Engineer: The target is a DUF11 domain-containing protein from the Bacillus cereus group.

Target sequence: MPITNRFSTTSNTIFIQINDADIVSLKTAAMASITIGNVLTYTTNLTNISNTDALTVVFTDNIPEGTTFIDGSILVNNVPQLNANPSTDIFVGMIAPNVTIPITFSVTGLALPANGRIQNQSTSRYTINDEEQTSPSNLTFTEVISANLVATKTTPIQYADLQTYYTLHNFHLK

Starting minibinder: LIINLLKAVLKGNRAFVAFELKDDDEDDFDPQQYIELDLTMDDDGNGTAIVDVPFKGEPVEVEFVVEKH

Co-folded model of the target and the binder:
């Protein structure tokens, strides 16, 4: 008689950003918290969810206050862009339907931001079906921690003004 | 097994999720993963998807649940 292994897991719950554009932009920060001097790597995954090629895709990410960009750290589709800066347009090119292109870059934590958190968002622009579109990513937040600071600040409500919002959780079934 | 959801973006019935996995007795998560989910939506706008995700070379079956509020 086969024995099925299963686990019960308690998931965390996150808020989901609604994307209305034909390229879905999903951004993560590698760390939920850092200290000054640490490296923080961002990944933005661009996925073309339409049935048409997205042309002349360009990526921009304004470096958040309290950080400094690490020269040479940009990867587009895992290819280094050694002379590029995320605050200017970074050429991605064409993204075919159902293709995902990852874009990564790194910053160093330089100073404590006013609200204790490093906030960031990427933006991509492209032409699809003869129409220019802009795809903003979700927001990312990274707490800046000091050895002498233990107090928890109020988490900004990413979706505080929404009448309708979505959450995601999960279960491990087996 | 511990599953930590990092970020998600929703377009219609498709969810794009970043997450990470670890064993209960490990200190660190494995490298994060990305998945696109085709949700089965109910009349209330809630959606689910059951998928296998890789963990240490083995498939693990996970149910993702999206709730509308």
């Amino acid at each position: 008689m086969p024995i099925t292994n299963r686990f019960s897991t308690t998931s965390n719950t996150i808020f989901i950003q609604i994307n209305d554009a034909d390229i879905v932009s999903l951004k993560t920060a590698a760390m939920a918290s850092i200290t000054i001097g640490n490296v923080l790597t961002y990944t933005t995954n661009l996925t073309n969810i339409s049935n048409t090629d997205a042309l002349t895709v360009v990526f921009t990410d304004n470096i958040p206050e309290g950080t400094t960009f690490i020269d040479g750290s940009i990867l587009v589709n895992n290819v280094p862009q050694l002379n590029a800066n995320p605050s200017t347009d970074i050429f991605v090119g064409m993204i075919a339907p159902n293709v995902t292109i990852p874009i990564t870059f790194s910053v160093t934590g330089l100073a404590l931001p006013a609200n204790g958190r490093i906030q960031n968002q990427s933006t991509s622009r492209y032409t699809i079906n003869d129409e220019e579109q802009t795809s903003p990513s979700n927001l990312t937040f990274t707490e800046v921690i000091s050895a002498n600071l233990v107090a928890t600040k109020t988490t900004p409500i990413q979706y505080a003004d929404l009448q309708t919002y979505y959450t995601l959780h999960n279960f491990h079934l087996k | 097994l511990i599953i930590n959801l990092l970020k998600a973006v929703l377009k219609g019935n498709r969810a794009f999720v970043a997450f990470e996995l670890k064993d209960d007795d490990e200190d660190d998560f494995d490298p994060q993963q990305y998945i696109e989910l085709d949700l089965t939506m109910d009349d209330d706008g809630n959606g689910t998807a059951i998928v296998d995700v890789p963990f240490k070379g083995e498939p693990v079956e996970v149910e993702f649940v999206v709730e509308k509020h």

Analyst: None of these binders has been made or tested, so every structure and binding effect is a prediction.

Engineer: What does Y34H+G45E in the binder do to the strength of the complex?

Analyst: It is predicted to weaken it, so the starting design remains our reference. Y34 rests against target L26 and N45, while G45 grazes target Y166. Histidine offers less hydrophobic surface, and glutamate adds bulk and charge. Either could hurt, but the variant cannot be placed reliably on the target.

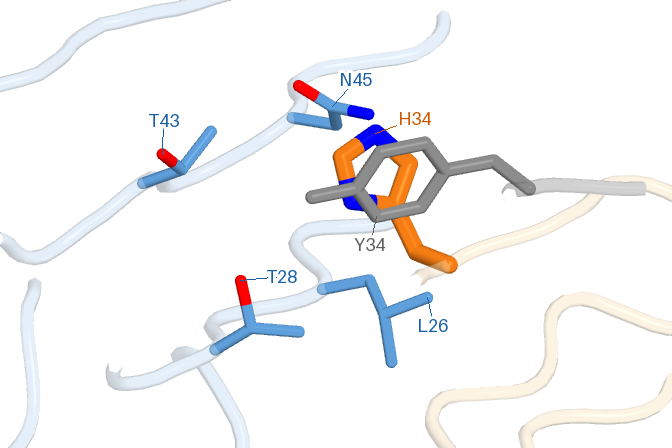
Y34H near target L26, T28 and N45, with the old side chain gray, the new one orange and target residues blue. The close-ups each come from a single predicted structure, whose polar contacts are dashed; the discussion ignores those that don't recur across predictions.

Engineer: Does Y34R+E63I+E67M make this a better binder?

Analyst: No, a worse one by prediction. E63 and E67, in the binder's sixth strand, form backbone hydrogen bonds with target F171 and T167. Arginine at 34 may be a poor partner for the target's nonpolar L26, but the variant's binding geometry is uncertain and no mutation is isolated.

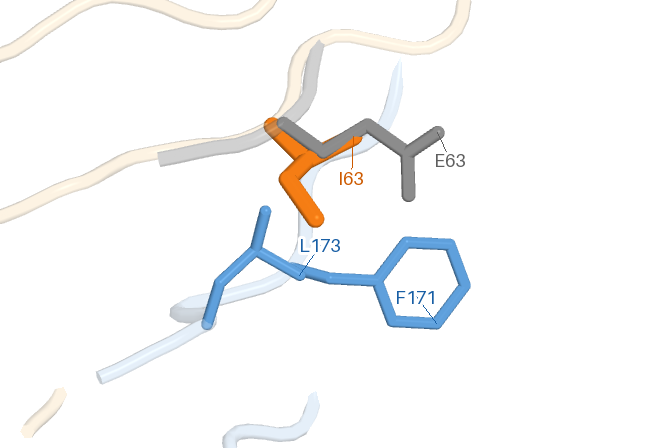
E63I near target F171 and L173, with the variant overlaid on the reference pose.

Engineer: Give a verdict on K7G+P54S: tighter, looser, or same binding?

Analyst: Tighter, as modelled, and this becomes the reference. K7, in the first strand, leans on target T28, whereas glycine lightly brushes target I14, L26, K27 and N138. Position 54 has no consistent contact either way. The gain comes although binder L5 loses target H169 and binder K11 loses target D20. Removing the long lysine may relieve crowding, though P54S could contribute.

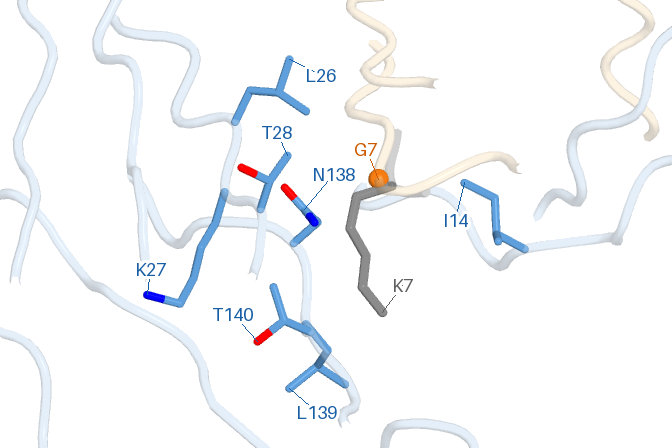
K7G among target I14, L26, K27, T28 and N138.

Engineer: How does G7L+V62L affect the strength of the complex?

Analyst: It weakens the predicted complex. L7 presses against target L26 and N138, position 62 trades target N170 for N12 and I14, and the binder sits differently. Leucine may need more room than position 7 offers in the reference arrangement, so fuller contact need not mean a better fit.

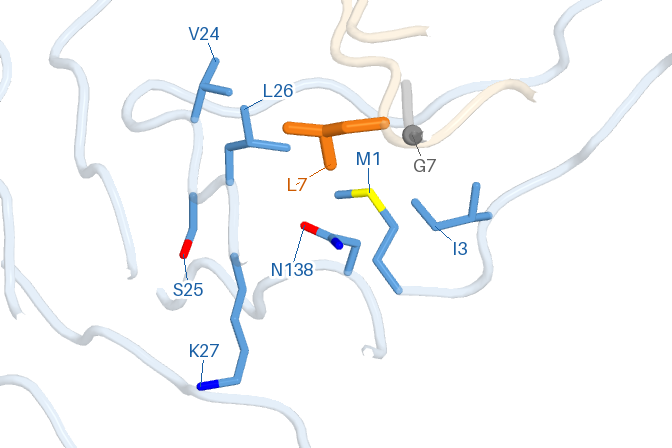
G7L beside target L26, K27 and N138.

Engineer: Is the binder any better with I2K+E67G?

Analyst: No, its predicted binding is about the same, and the reference stays. Position 2 gives up a faint contact with target T10. The binder shifts, and the backbone at 67 pairs with target I16 and I18 instead of T167. The new pairing may compensate for the old.

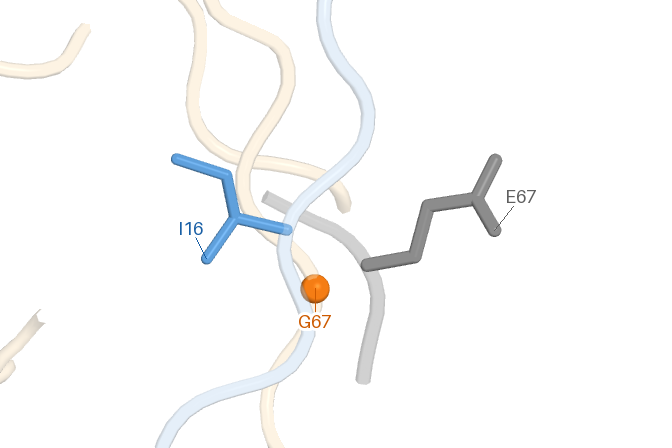
E67G near target I16, with the old binder overlaid on the new pose.

Engineer: Tighter, looser, or the same with L5M+G7P?

Analyst: Much looser, by prediction, with no dependable placement. L5 normally lies against target N12 and I14 and makes a backbone hydrogen bond to N12. Methionine changes that fit, while proline removes a backbone hydrogen-bond donor and suits strands poorly. Distortion of the first strand is a plausible cause.

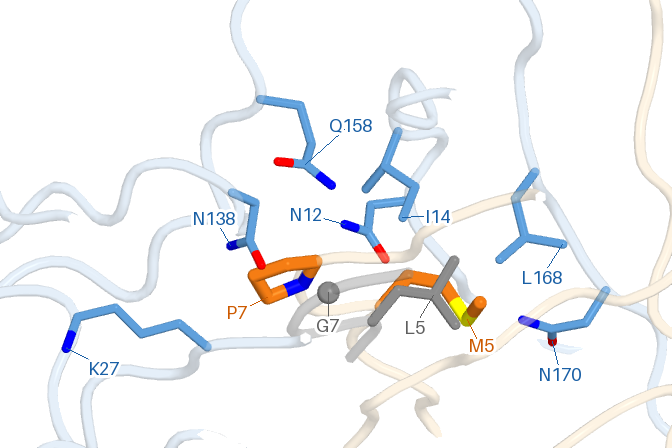
L5M and G7P near target N12, I14, K27 and N138.

Engineer: What does A8G+L10Y+A18I do to the complex?

Analyst: It is predicted to weaken it greatly. A8 and L10 pair their backbones with target Q17 and N19, and their side chains meet target I16, I18 and Y166. A18 skims target L26 and T28. Glycine may loosen the strand and the larger residues may crowd it, but the new contacts are too uncertain to tell.

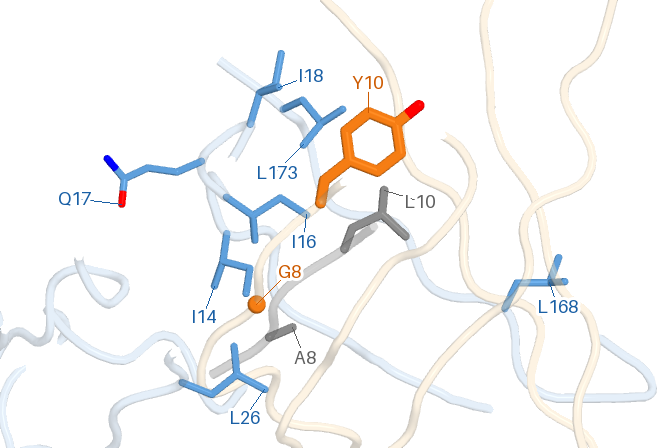
L10Y and A8G near target I16, Q17 and I18.

Engineer: Does D27P+D38T+E63H make a better binder?

Analyst: Yes, the prediction improves, and all three carry forward. Positions 27 and 38 have no lasting target contact before or after. E63 pairs with target F171 and touches L173, whereas H63 only grazes T164, so the contacts don't explain the gain. Removing three acidic side chains or stiffening a loop with proline might help.

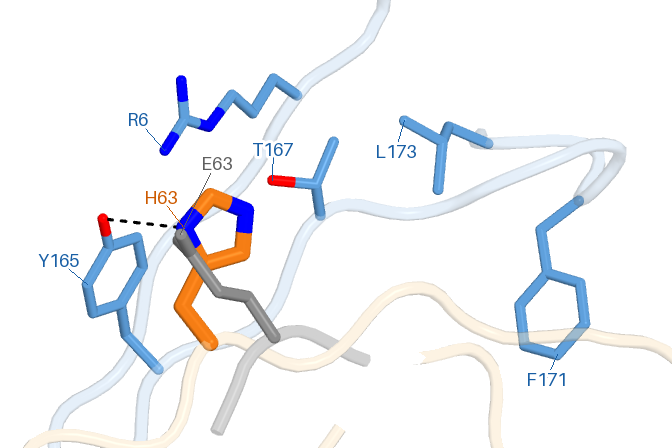
E63H with target Y165, T167, F171 and L173.

Engineer: What is the verdict on E61L+E67K?

Analyst: Much looser binding is predicted. In the current reference, neither glutamate holds a steady target contact. L61 gains a backbone hydrogen bond with target T167, K67 gains one with target D161, and binder V9 picks up target Q17. These added contacts leave the loss unexplained.

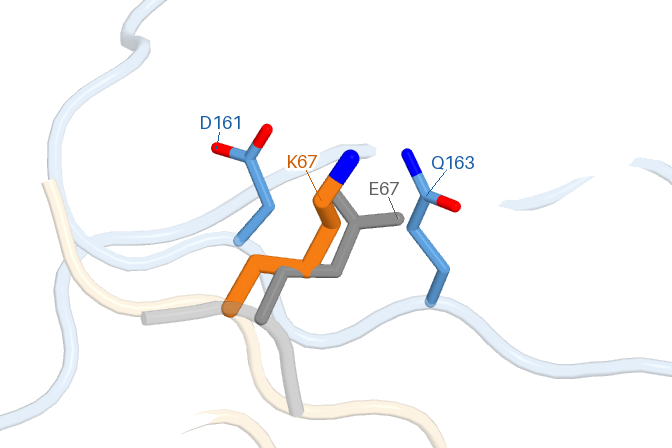
E67K near target D161 and Q163.

Engineer: What happens to the strength of the complex with I3L+G7F+L10V?

Analyst: It drops sharply in the prediction, and no convincing arrangement emerges. All three sit in the first strand, where I3 meets target S11 and T164, and L10 meets target I18. Phenylalanine may overfill the space by target L26 and N138, consistent with the G7L variant, though the other mutations could share the blame.

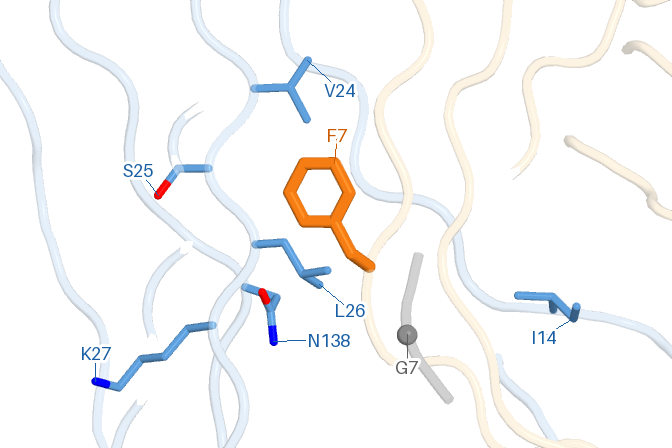
G7F among target I14, L26, K27 and N138.

Engineer: Does L6F+V65A improve the binder?

Analyst: No, it is predicted to bind worse. L6 sits against target T28, while phenylalanine makes only glancing contact with I14, T28 and N138. Position 65 goes from brushing target Y165 to pairing with H169 and touching F171. Poorer packing at 6 may outweigh that, or alanine may support the sixth strand less well than valine.

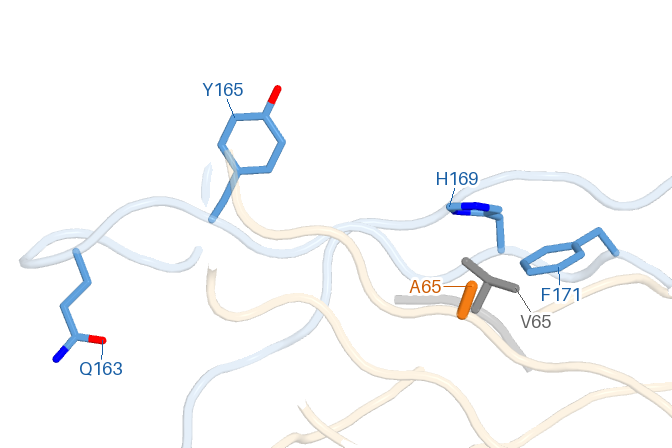
V65A near target Y165, H169 and F171.

Engineer: Is binding tighter, looser, or the same with R14T+V66R?

Analyst: Far looser, as computed. R14 only just reaches target I49, while V66 nestles against target I16. Putting a long, charged arginine into that hydrophobic contact seems the likelier problem, although there is no trustworthy structure of the variant to show it.

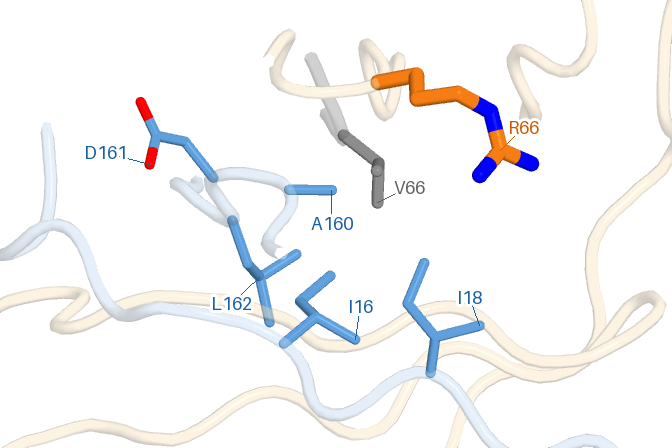
V66R near target I16 and I18, with the variant overlaid on the reference pose.

Engineer: What does A8G+L10F do to binding strength?

Analyst: It greatly weakens predicted binding. The backbone bonds to target Q17 and N19 survive, but G8 loses alanine's contact with target I16, and F10 meets target I16 and Y166 instead of I18. Binder A18 and Y34 also lose target L26. This suggests that backbone pairing needs well-fitted side chains around it.

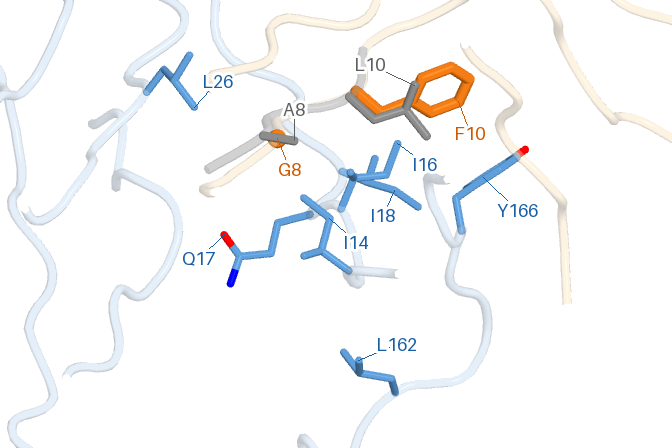
L10F and A8G beside target I16, Q17, I18 and Y166.

Engineer: Does L5K+R14P+E61Y make it a better binder?

Analyst: No, a far worse one by prediction, with no settled binding mode. Lysine brings charge to where L5 meets target N12 and I14, and proline may disrupt the second strand near target I49. E61 has no stable contact to lose. Their separate effects are unknown.

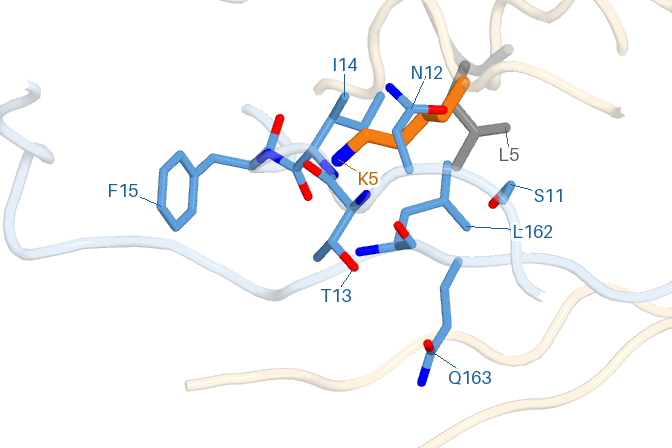
L5K near target S11, N12 and I14, with the variant overlaid on the reference pose.

Engineer: Your verdict on V9T+V65T?

Analyst: Much looser, as modelled. V9 contacts target N19, V24 and L26. Threonine keeps the first two and hydrogen-bonds to the target's S25 backbone, but loses L26. Position 65 exchanges a light touch on target Y165 for hydrogen bonds with Q163, and binder N4 loses its bond to target N12. Threonine is close to valine in shape, so added polarity is a plausible cause.

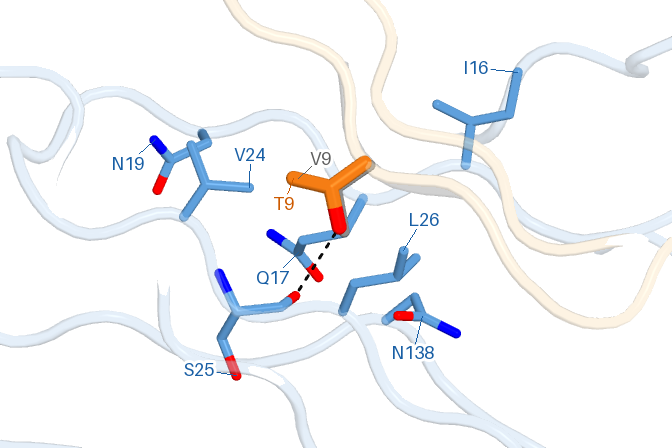
V9T among target N19, V24, S25 and L26.

Engineer: What does I3V+Q32P do to the strength of the complex?

Analyst: It is predicted to strengthen it, and both mutations are kept. The smaller V3 retains target S11 and meets N170 in place of T164. P32 gives up glutamine's hydrogen bond and packing with target T28. Valine may seat the first strand better, or proline may steady its loop, but neither can be credited alone.

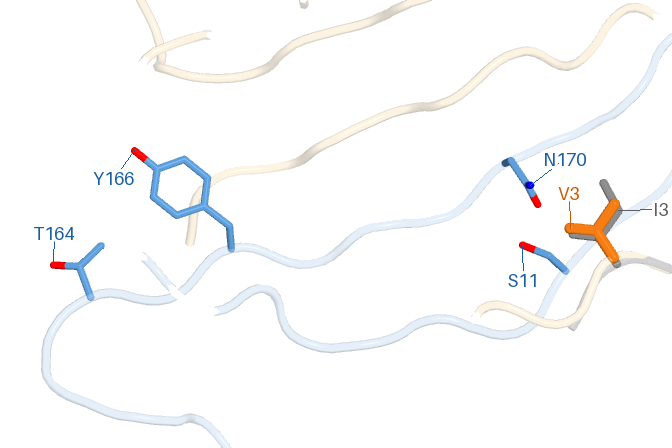
I3V near target S11, T164 and N170.

Engineer: Which design is best overall?

Analyst: The one carrying I3V+K7G+D27P+Q32P+D38T+P54S+E63H. It is predicted to bind far better than the start, with a confidently modelled interface.

Its sequence: LIVNLLGAVLKGNRAFVAFELKDDDEPDFDPPQYIELTLTMDDDGNGTAIVDVSFKGEPVEVHFVVEKH

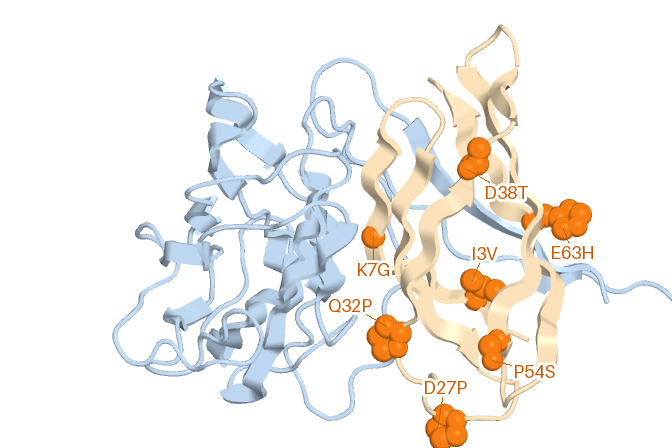
The whole final complex, with the target pale blue, the binder pale orange and side chains that differ from the start as orange spheres.

Engineer: What does this target want from a binder?

Analyst: The predictions favor two binder strands pairing with the target's backbone. In the first, A8 and L10 pair with target Q17 and N19. In the sixth, H63, V65, E67 and H69 pair with target F171, H169, T167 and Y165, although this pairing varies between designs.

Around them, the predictions favor modestly sized hydrophobic side chains: V3 by target S11 and N170, L5 on target I14 and L168, L6 on target T28, A8 and V66 on target I16, V9 on target V24 and L26, and L10 on target I18. Glycine fares best of the residues tried at 7. Aromatics have a place at F16, Y34 and F64, against target V24, L26 and L168 respectively, and K11 forms a salt bridge with target D22.

Because mutations come in groups, the warnings are inferences. The predictions disfavor bulk or proline at binder position 7, glycine at 8 together with an aromatic at 10, and polar or charged replacements at 5, 9, 34 and 66. Extra hydrogen bonds do not appear to make up for lost hydrophobic fit.